Side-chain swaps in an antibody Fv against an ArnR1-like protein

The target is an ArnR1-like winged helix-turn-helix domain-containing protein from Thermoplasmata: MNFIIKLLIMEEGFVLSNKFRKVVFNELITSDANARDISKKHHIPLSAVERAIKDLEGAGLIKEDKDRYTLTKEGEKLAEKLKRQMI

The starting Fv, with VH and VL each numbered sequentially: VH: QVQLQESGPGLVKPSQTLSLTCTVSAYPTTSLYFWNWIRQHPGKGLEWIGYIDYSGSTDYNPSLKSRVTISRDTSKNQFSLKLSSVTAADTAVYYCARSIGRRGFQSWGQGTTLTVSS VL: DIQMTQSPSSLSASVGDRVTITCRASQNIDEVLAWYQQKPGKVPKPLIYSADTLQSGVPSRFSGSGSGTDFTLTISSLQPEDVATYFCHQNYDLPQTFGAGTKLELK

Computed backbone of the complex, before any changes:
């Protein structure tokens, strides 16, 4: 297995293995958002959203821009991969 | 916050086996990360030795592969390096480090100096 | 193996100067490139990952750019605490490899 492919599979598993990381990541595919907006929209405790954000940021998949979160380039590549799998 | 701490001997004789242990806090070594060993030579800079990943799989630098074993003790939340048949060229500061995905090494131990001398 | 060639190997600059350090990969590594800062007697500290993404807590005077084989670390206005050795690192293919470092000193 090519090492870069192993890294991408690992990142995919990191997102999909936790329900809150999955919700947060999917929301940020379509829009920038802060933790409170995500918590209200998806009816998830703010603390759980904040933990998922910290995890995803620690993995380099999302970043903070001012008062909102967006996908990084790495996050965008992963999002494209996930889209292809759903088709 | 994750913390990593290396432990082992400071001095090893030529031809012996170096054994180092990294103790990991705050995160289990079975979580979705890579657990790496890296060394820094006074004259050569940084060299990646290898990793053990979350599943227990290993990959090693080909330059060291014949002499290196990385292993994990999940009950102690530790991972270890064994380097056999050491020579003076193995004198370096040894670091353990955690990485995830394409991001590189986000957390490093403090390093431990190994000197190979007769 | 992918060689990472850093230049310059050392440089001296004054406080307030714009500093540029380059790193060249012997093969395409996309944007899978990180930068680390190492002060004497300390462990390397992550600065930048994915070529241009600033690590949390790193001052905004640091920036990175590049993709493919040519990468640049820039300090827009050098500060005294930026005296260190800087390493680039590729995590695209095994073995993972580092540049030889750029030692940055004050004039």
């Amino acid at each position: 297995m090519n090492f870069i492919i192993k890294l991408l599979i690992m990142e995919e598993g990191f997102v999909l293995s936790n329900k809150f990381r999955k919700v947060v990541f999917n929301e940020l595919i379509t829009s920038d958002a802060n933790a409170r907006d995500i918590s209200k929209k998806h009816h998830i405790p703010l603390s759980a959203v904040e933990r998922a954000i910290k995890d995803l940021e620690g993995a380099g998949l999302i970043k903070e821009d001012k008062d909102r979160y967006t996908l990084t380039k790495e996050g965008e590549k992963l999002a494209e991969k996930l889209k292809r799998q759903m088709i | 916050q994750v913390q990593l701490q290396e432990s082992g001997p400071g001095l090893v004789k030529p031809s012996q086996t170096l054994s180092l242990t990294c103790t990991v806090s705050a995160y289990p070594t079975t979580s979705l990360y890579f657990w790496n060993w890296i060394r820094q030579h006074p004259g050569k800079g940084l060299e990646w030795i290898g990793y053990i990943d979350y599943s227990g799989s290993t990959d090693y630098n080909p330059s060291l592969k014949s002499r290196v074993t990385i292993s994990r003790d999940t009950s102690k939340n530790q991972f270890s390096l064994k380097l056999s048949s050491v020579t003076a060229a193995d004198t370096a500061v040894y670091y353990c480090a955690r990485s995830i995905g394409r991001r590189g090494f986000q957390s490093w131990g403090q390093g431990t100096t190994l000197t190979v001398s007769s | 193996d992918i060689q990472m060639t850093q230049s310059p190997s050392s440089l001296s600059a004054s406080v307030g100067d714009r500093v540029t350090i380059t790193c060249r990969a012997s093969q395409n590594i996309d944007e899978v490139l990180a930068w680390y800062q190492q002060k004497p007697g300390k462990v390397p500290k992550p600065l930048i990952y994915s070529a241009d993404t600033l690590q949390s807590g790193v001052p905004s005077r640091f920036s990175g750019s590049g993709s493919g084989t040519d990468f640049t670390l820039t300090i827009s206005s050098l500060q005294p605490e930026d005296v260190a050795t800087y390493f680039c690192h590729q995590n695209y293919d095994l073995p993972q490899t580092f540049g030889a470092g750029t030692k940055l000193e004050l004039k």

All structures and binding effects here are computed, so however plausible, they remain unmeasured predictions.

What does VH L32->I + VH I100->V do to the starting design?

Result: It is predicted to bind better. In CDR-H1, VH L32 rested on target F14; in a shifted pose, isoleucine also reaches target M10, E11 and A59. In CDR-H3, the smaller VH V100 keeps target A59 but gives up M10 and F14. The pair seems to share this largely nonpolar patch more comfortably, and this becomes the working design.

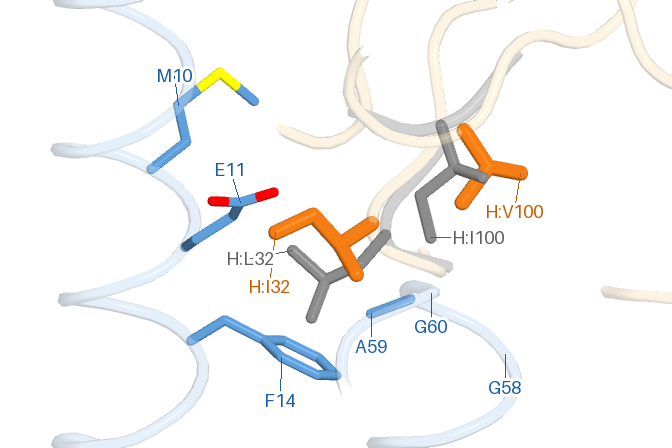
VH L32->I + VH I100->V near target M10, F14 and A59, with old side chains gray, new ones orange and target residues blue. Each close-up shows one of several predicted models, with close polar atoms joined by dashes; the text goes by what most predictions agree on, which may be fewer bonds.

How does VH R103->Y + VL N91->W compare with the working design?

Result: Predicted binding is about the same. In CDR-H3, VH 103 trades a salt bridge with target E74 for hydrogen bonds to target T72 and the G60 backbone, perhaps an even exchange. In CDR-L3, tryptophan lies against target F3 as asparagine did. Neither swap is kept.

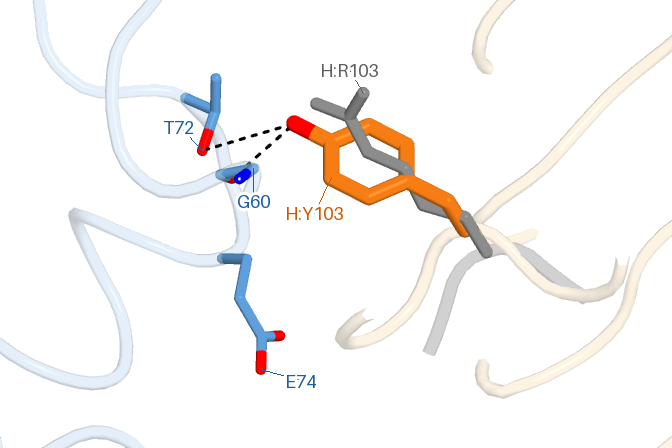
VH R103->Y with target G60, T72 and E74.

What about VH R103->F alone?

Result: This is computed to be unfavorable. The salt bridge to target E74 disappears, the pose moves, and the ring only grazes target E11, A59, G60 and L61. Unlike arginine or tyrosine, phenylalanine cannot hydrogen-bond, which suggests that this spot prefers a polar tip. Arginine stays.

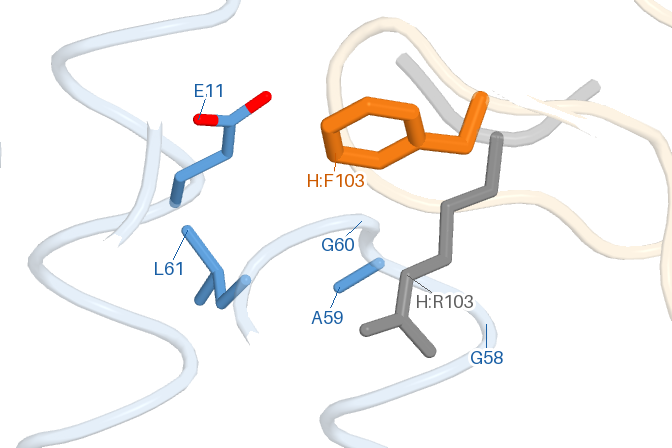
VH R103->F with target E11, A59, G60 and L61.

What follows from VH Y54->W + VH S57->V + VH G101->Y?

Result: The design is predicted to bind far worse and is dropped. Previously, VH Y54 and S57 in CDR-H2 lay on target M10 and near K6, respectively, while VH G101 skimmed target F3, L7 and E11. No reliable pose emerges afterward. Tyrosine may not fit where glycine sat, but no swap can be singled out.

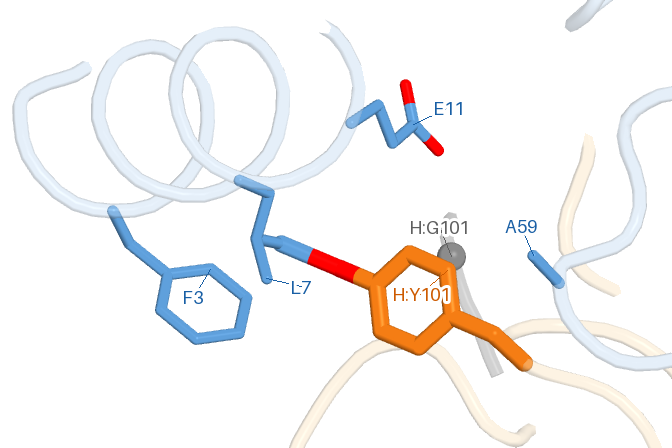
VH G101->Y with target F3, L7, E11 and A59.

How does VH V100->F + VL D52->N + VL Y92->S fare?

Result: These swaps are expected to hurt and are discarded. VH F100 spreads from target A59 onto M10, E11 and F14, but the pose shifts and VH I32 loses A59. In CDR-L3, serine forfeits VL Y92's packing on target I4 and its backbone hydrogen bond with F3. VL 52 has no steady contact either way. The losses plausibly outweigh the larger ring's gains.

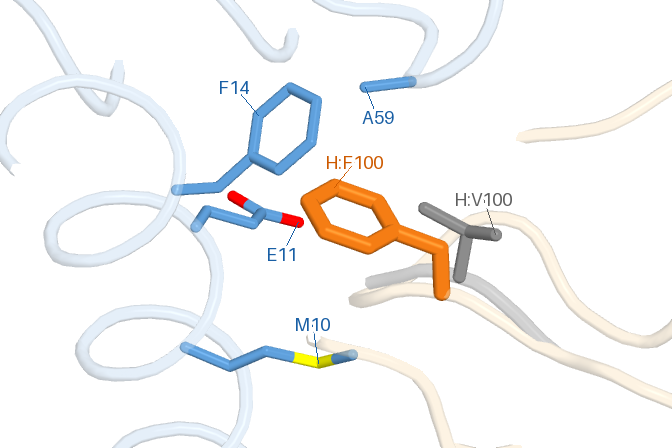
VH V100->F with target M10, E11, F14 and A59.

What happens when VH R102->E reverses a charge in CDR-H3?

Result: Binding is predicted to improve. Arginine lay against target I4 and E74, with its positive charge close to target K77. Glutamate forms a salt bridge with K77 and gains a backbone hydrogen bond with E74. Turning repulsion into attraction apparently outweighs having the acidic E74 nearby. The swap joins the working design.

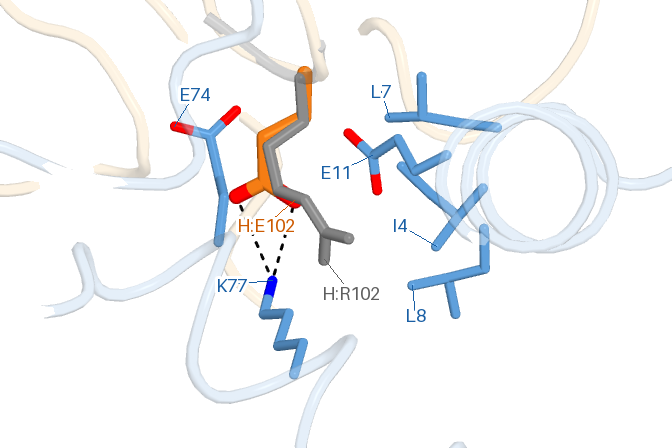
VH R102->E with target I4, E74 and K77.

What is the effect of VH T29->I + VL N91->F?

Result: The pair is computed to be unfavorable and is set aside. VH 29 has no lasting target contact before or after, and VL 91 stays against target F3. Elsewhere, VH D53 gains a salt bridge with target K6, while VH R103 loses its hold on target G60 and E74. The swapped residues' own contacts do not explain the decline.

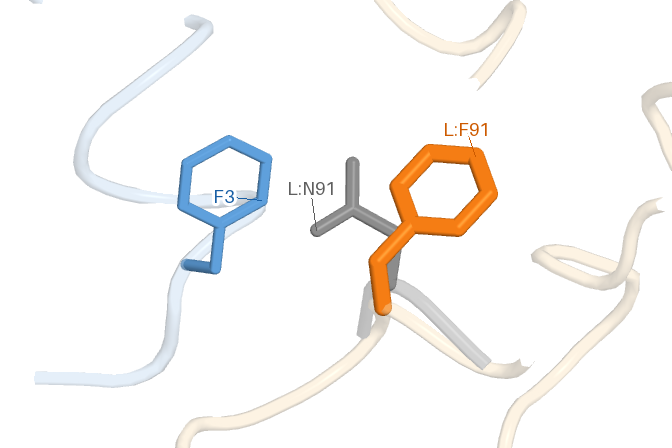
VL N91->F with target F3.

Where does VH R103->Q + VL T53->D + VL Q96->M lead?

Result: The combination is expected to help. VH Q103 remains polar but gives up arginine's bonds to target G60 and E74. In CDR-L2, where threonine only brushed target K73, VL D53 forms salt bridges with K63 and K73. In CDR-L3, VL M96 packs against target F3, which glutamine did not steadily reach. Both additions suit their surroundings, though their shares are unknown. All three swaps carry forward.

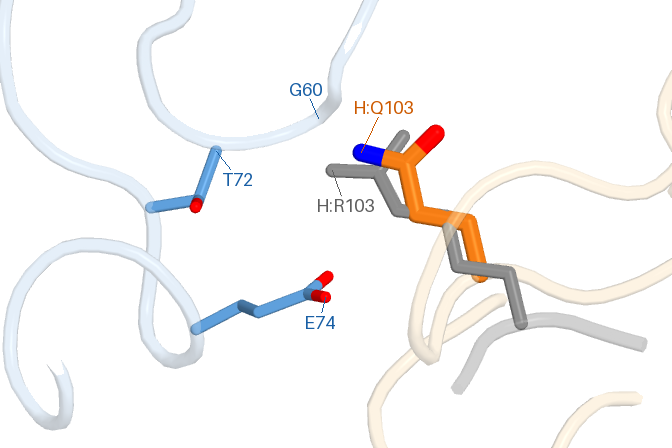
VH R103->Q with target G60, T72 and E74.

What does VH E102->K + VL E31->T do?

Result: Predicted binding becomes far worse. VH E102 and VL E31, in CDR-L1, both formed salt bridges with target K77. Lysine pairs with target E74 instead, threonine hardly reaches K77, and in the altered pose VH I32 slips off target E11 and A59. Leaving K77 without its acidic partners is a likely cause. Both glutamates stay.

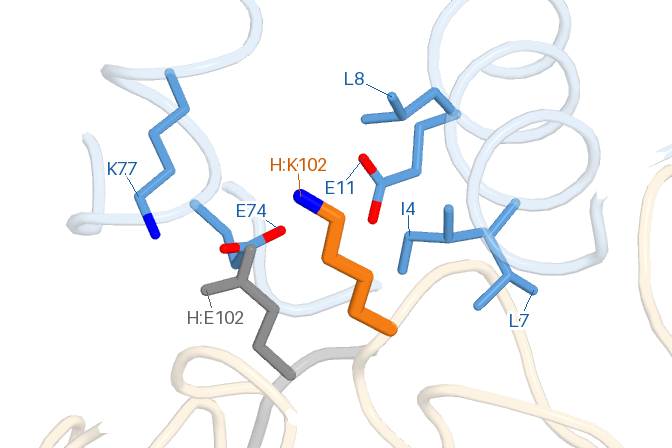
VH E102->K with target E11, E74 and K77.

How does VH Y54->D + VH Q103->R compare?

Result: The computed effect is roughly neutral, so neither swap is adopted. VH 54 loses its packing on target M10. Arginine at VH 103 settles on target G60, which glutamine only brushed, without recovering the E74 salt bridge. Either the changes offset each other or neither contact matters much here.

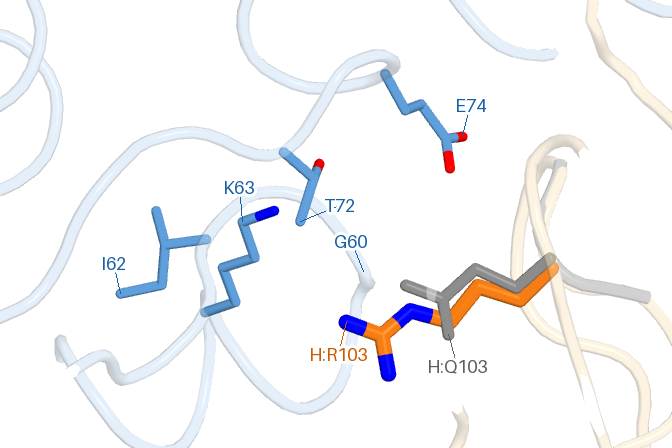
VH Q103->R with target G60, T72 and E74.

What comes of VH D53->M + VH V100->T + VL N91->I?

Result: The design is predicted to bind about as well. VH 53 exchanges a salt bridge with target K6 for packing on M10, VH T100 loosens valine's contact with target A59, and VL 91 remains on target F3. New nonpolar contact may balance the losses. The working design is unchanged.

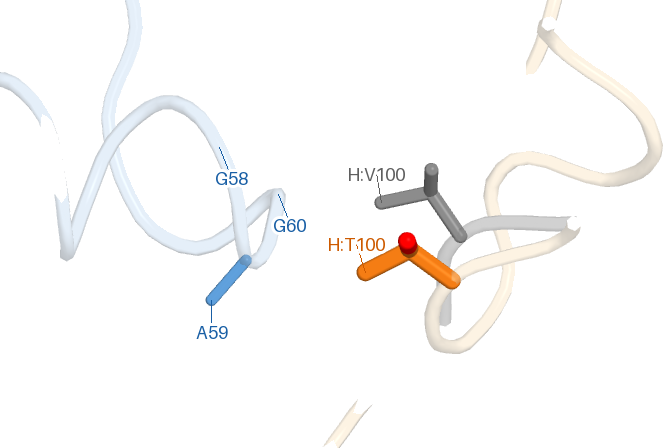
VH V100->T with target G58, A59 and G60.

What does the single swap VL E31->R bring?

Result: It is expected to hurt. Arginine still lies against target K73, but now places like charges together, and the salt bridge with target K77 is gone. This lysine-rich surface evidently favors an acid here, so glutamate is retained.

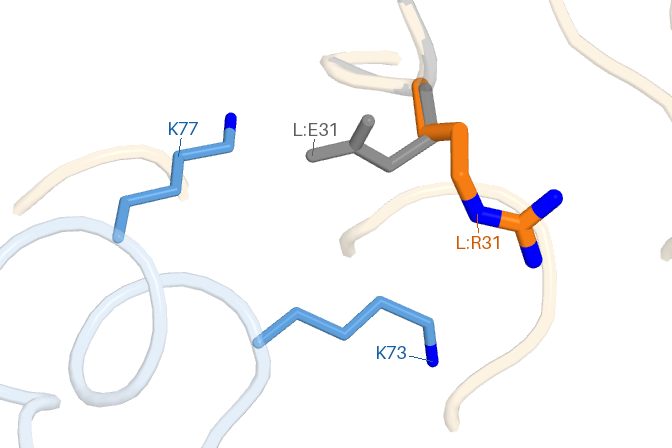
VL E31->R with target K73 and K77.

And VL L94->I, in CDR-L3?

Result: Predicted binding hardly changes. Both isomers pack against target F3, although VL N91 loses its contact with that ring. Either nonpolar shape seems adequate, and leucine stays.

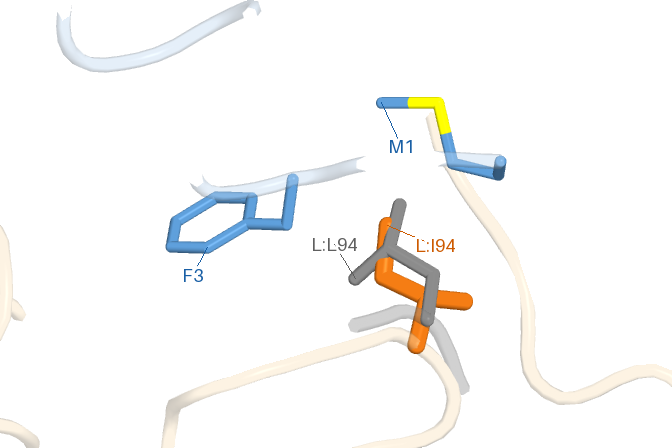
VL L94->I with target M1 and F3.

How does VH Y54->G + VL N91->L turn out?

Result: The pair is computed to be favorable and enters the working design. Glycine abandons tyrosine's contact with target M10, and VL L91 only skims target F3 and I4, where asparagine packed on F3. The contacts do not explain this gain. Glycine might ease the CDR-H2 backbone, or leucine might suit its nonpolar surroundings.

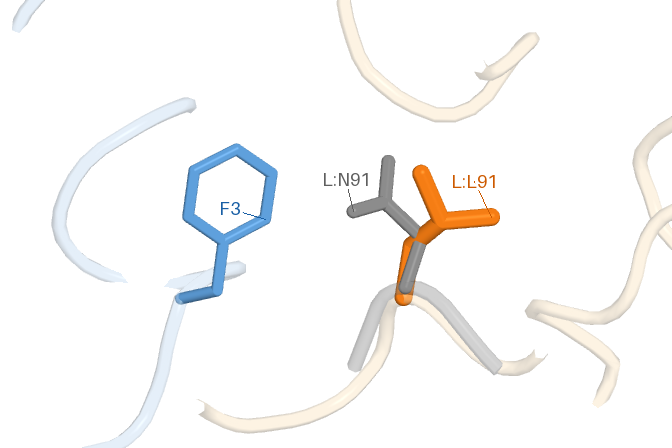
VL N91->L with target F3.

What follows from VL Q55->N + VL L91->F + VL M96->Q?

Result: This design is predicted to bind worse and is not kept. VL F91 makes fuller contact with target F3 than leucine did, but VL Q96 loses methionine's packing there. VL 55 has no steady contact in either form, and VL D53 loses its salt bridge to target K63. The ring at VL 91 apparently cannot make up for these losses.

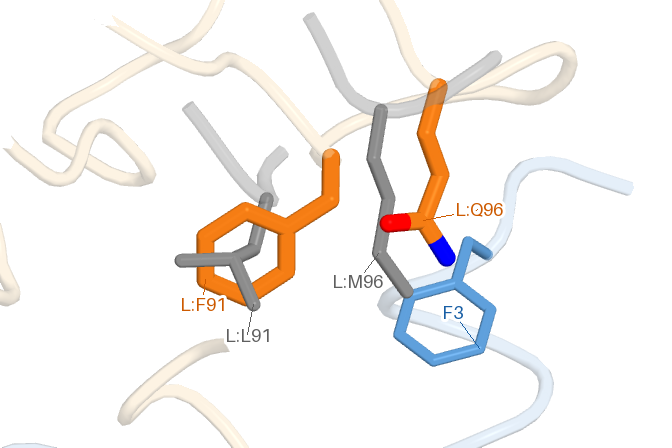
VL L91->F + VL M96->Q with target F3.

What is the effect of VL Y49->L + VL L91->M?

Result: The swaps are expected to hurt and are left out. The framework residue VL Y49 lightly touched target K63 and T72, whereas leucine has no steady contact. VL 91 still just grazes target F3 and I4. Despite new hydrogen bonds elsewhere, salt bridges from VH D59 to target K6 and from VL D53 to target K73 vanish, so the harm may be indirect.

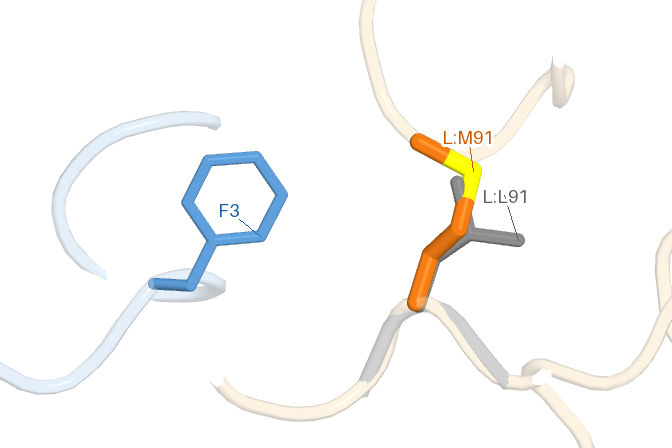
VL L91->M with target F3.

The best design overall carries VH L32->I + Y54->G + I100->V + R102->E + R103->Q and VL T53->D + N91->L + Q96->M. It has a confidently modelled interface and is predicted to bind far better than the start: VH: QVQLQESGPGLVKPSQTLSLTCTVSAYPTTSIYFWNWIRQHPGKGLEWIGYIDGSGSTDYNPSLKSRVTISRDTSKNQFSLKLSSVTAADTAVYYCARSVGEQGFQSWGQGTTLTVSS VL: DIQMTQSPSSLSASVGDRVTITCRASQNIDEVLAWYQQKPGKVPKPLIYSADDLQSGVPSRFSGSGSGTDFTLTISSLQPEDVATYFCHQLYDLPMTFGAGTKLELK

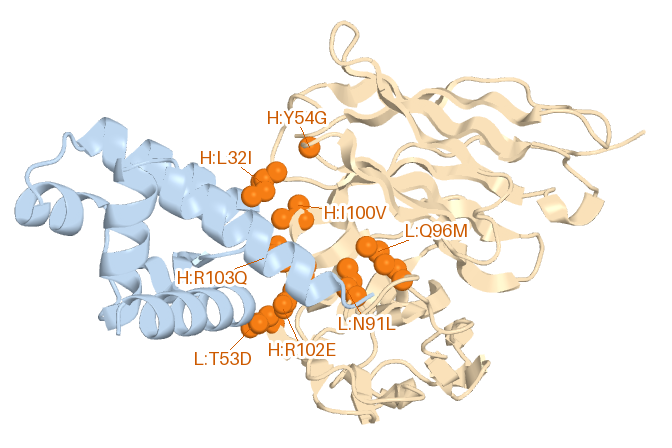
The final complex, with the target pale blue, the binder pale orange and side chains that differ from the start as orange spheres.

For this target, the predictions favor acidic side chains facing its lysines: VH E102 and VL E31 at K77, VL D52 and D53 around K73 and K63, and, less critically, VH D53 and D59 at K6. Single swaps give the clearest support for acids at VH 102 and VL 31.

They also favor nonpolar cover for target F3, I4, L7, M10, F14 and A59, supplied by aromatic VH F34, VH Y51 and VL Y92 and by aliphatic VH I32, VH V100, VL V32, VL L94 and VL M96. Backbone hydrogen bonds involving CDR-L3 hold the target's N-terminus. VH 103 appears to accept varied polar side chains, and VH 54 needs no ring.

The predictions argue against positive charge at VH 102 or VL 31 and against phenylalanine at VH 103. With less certainty, because other swaps came along, they also discourage bulk at VH 100 or 101, phenylalanine at VL 91, and replacing VL Y49, Y92 or M96.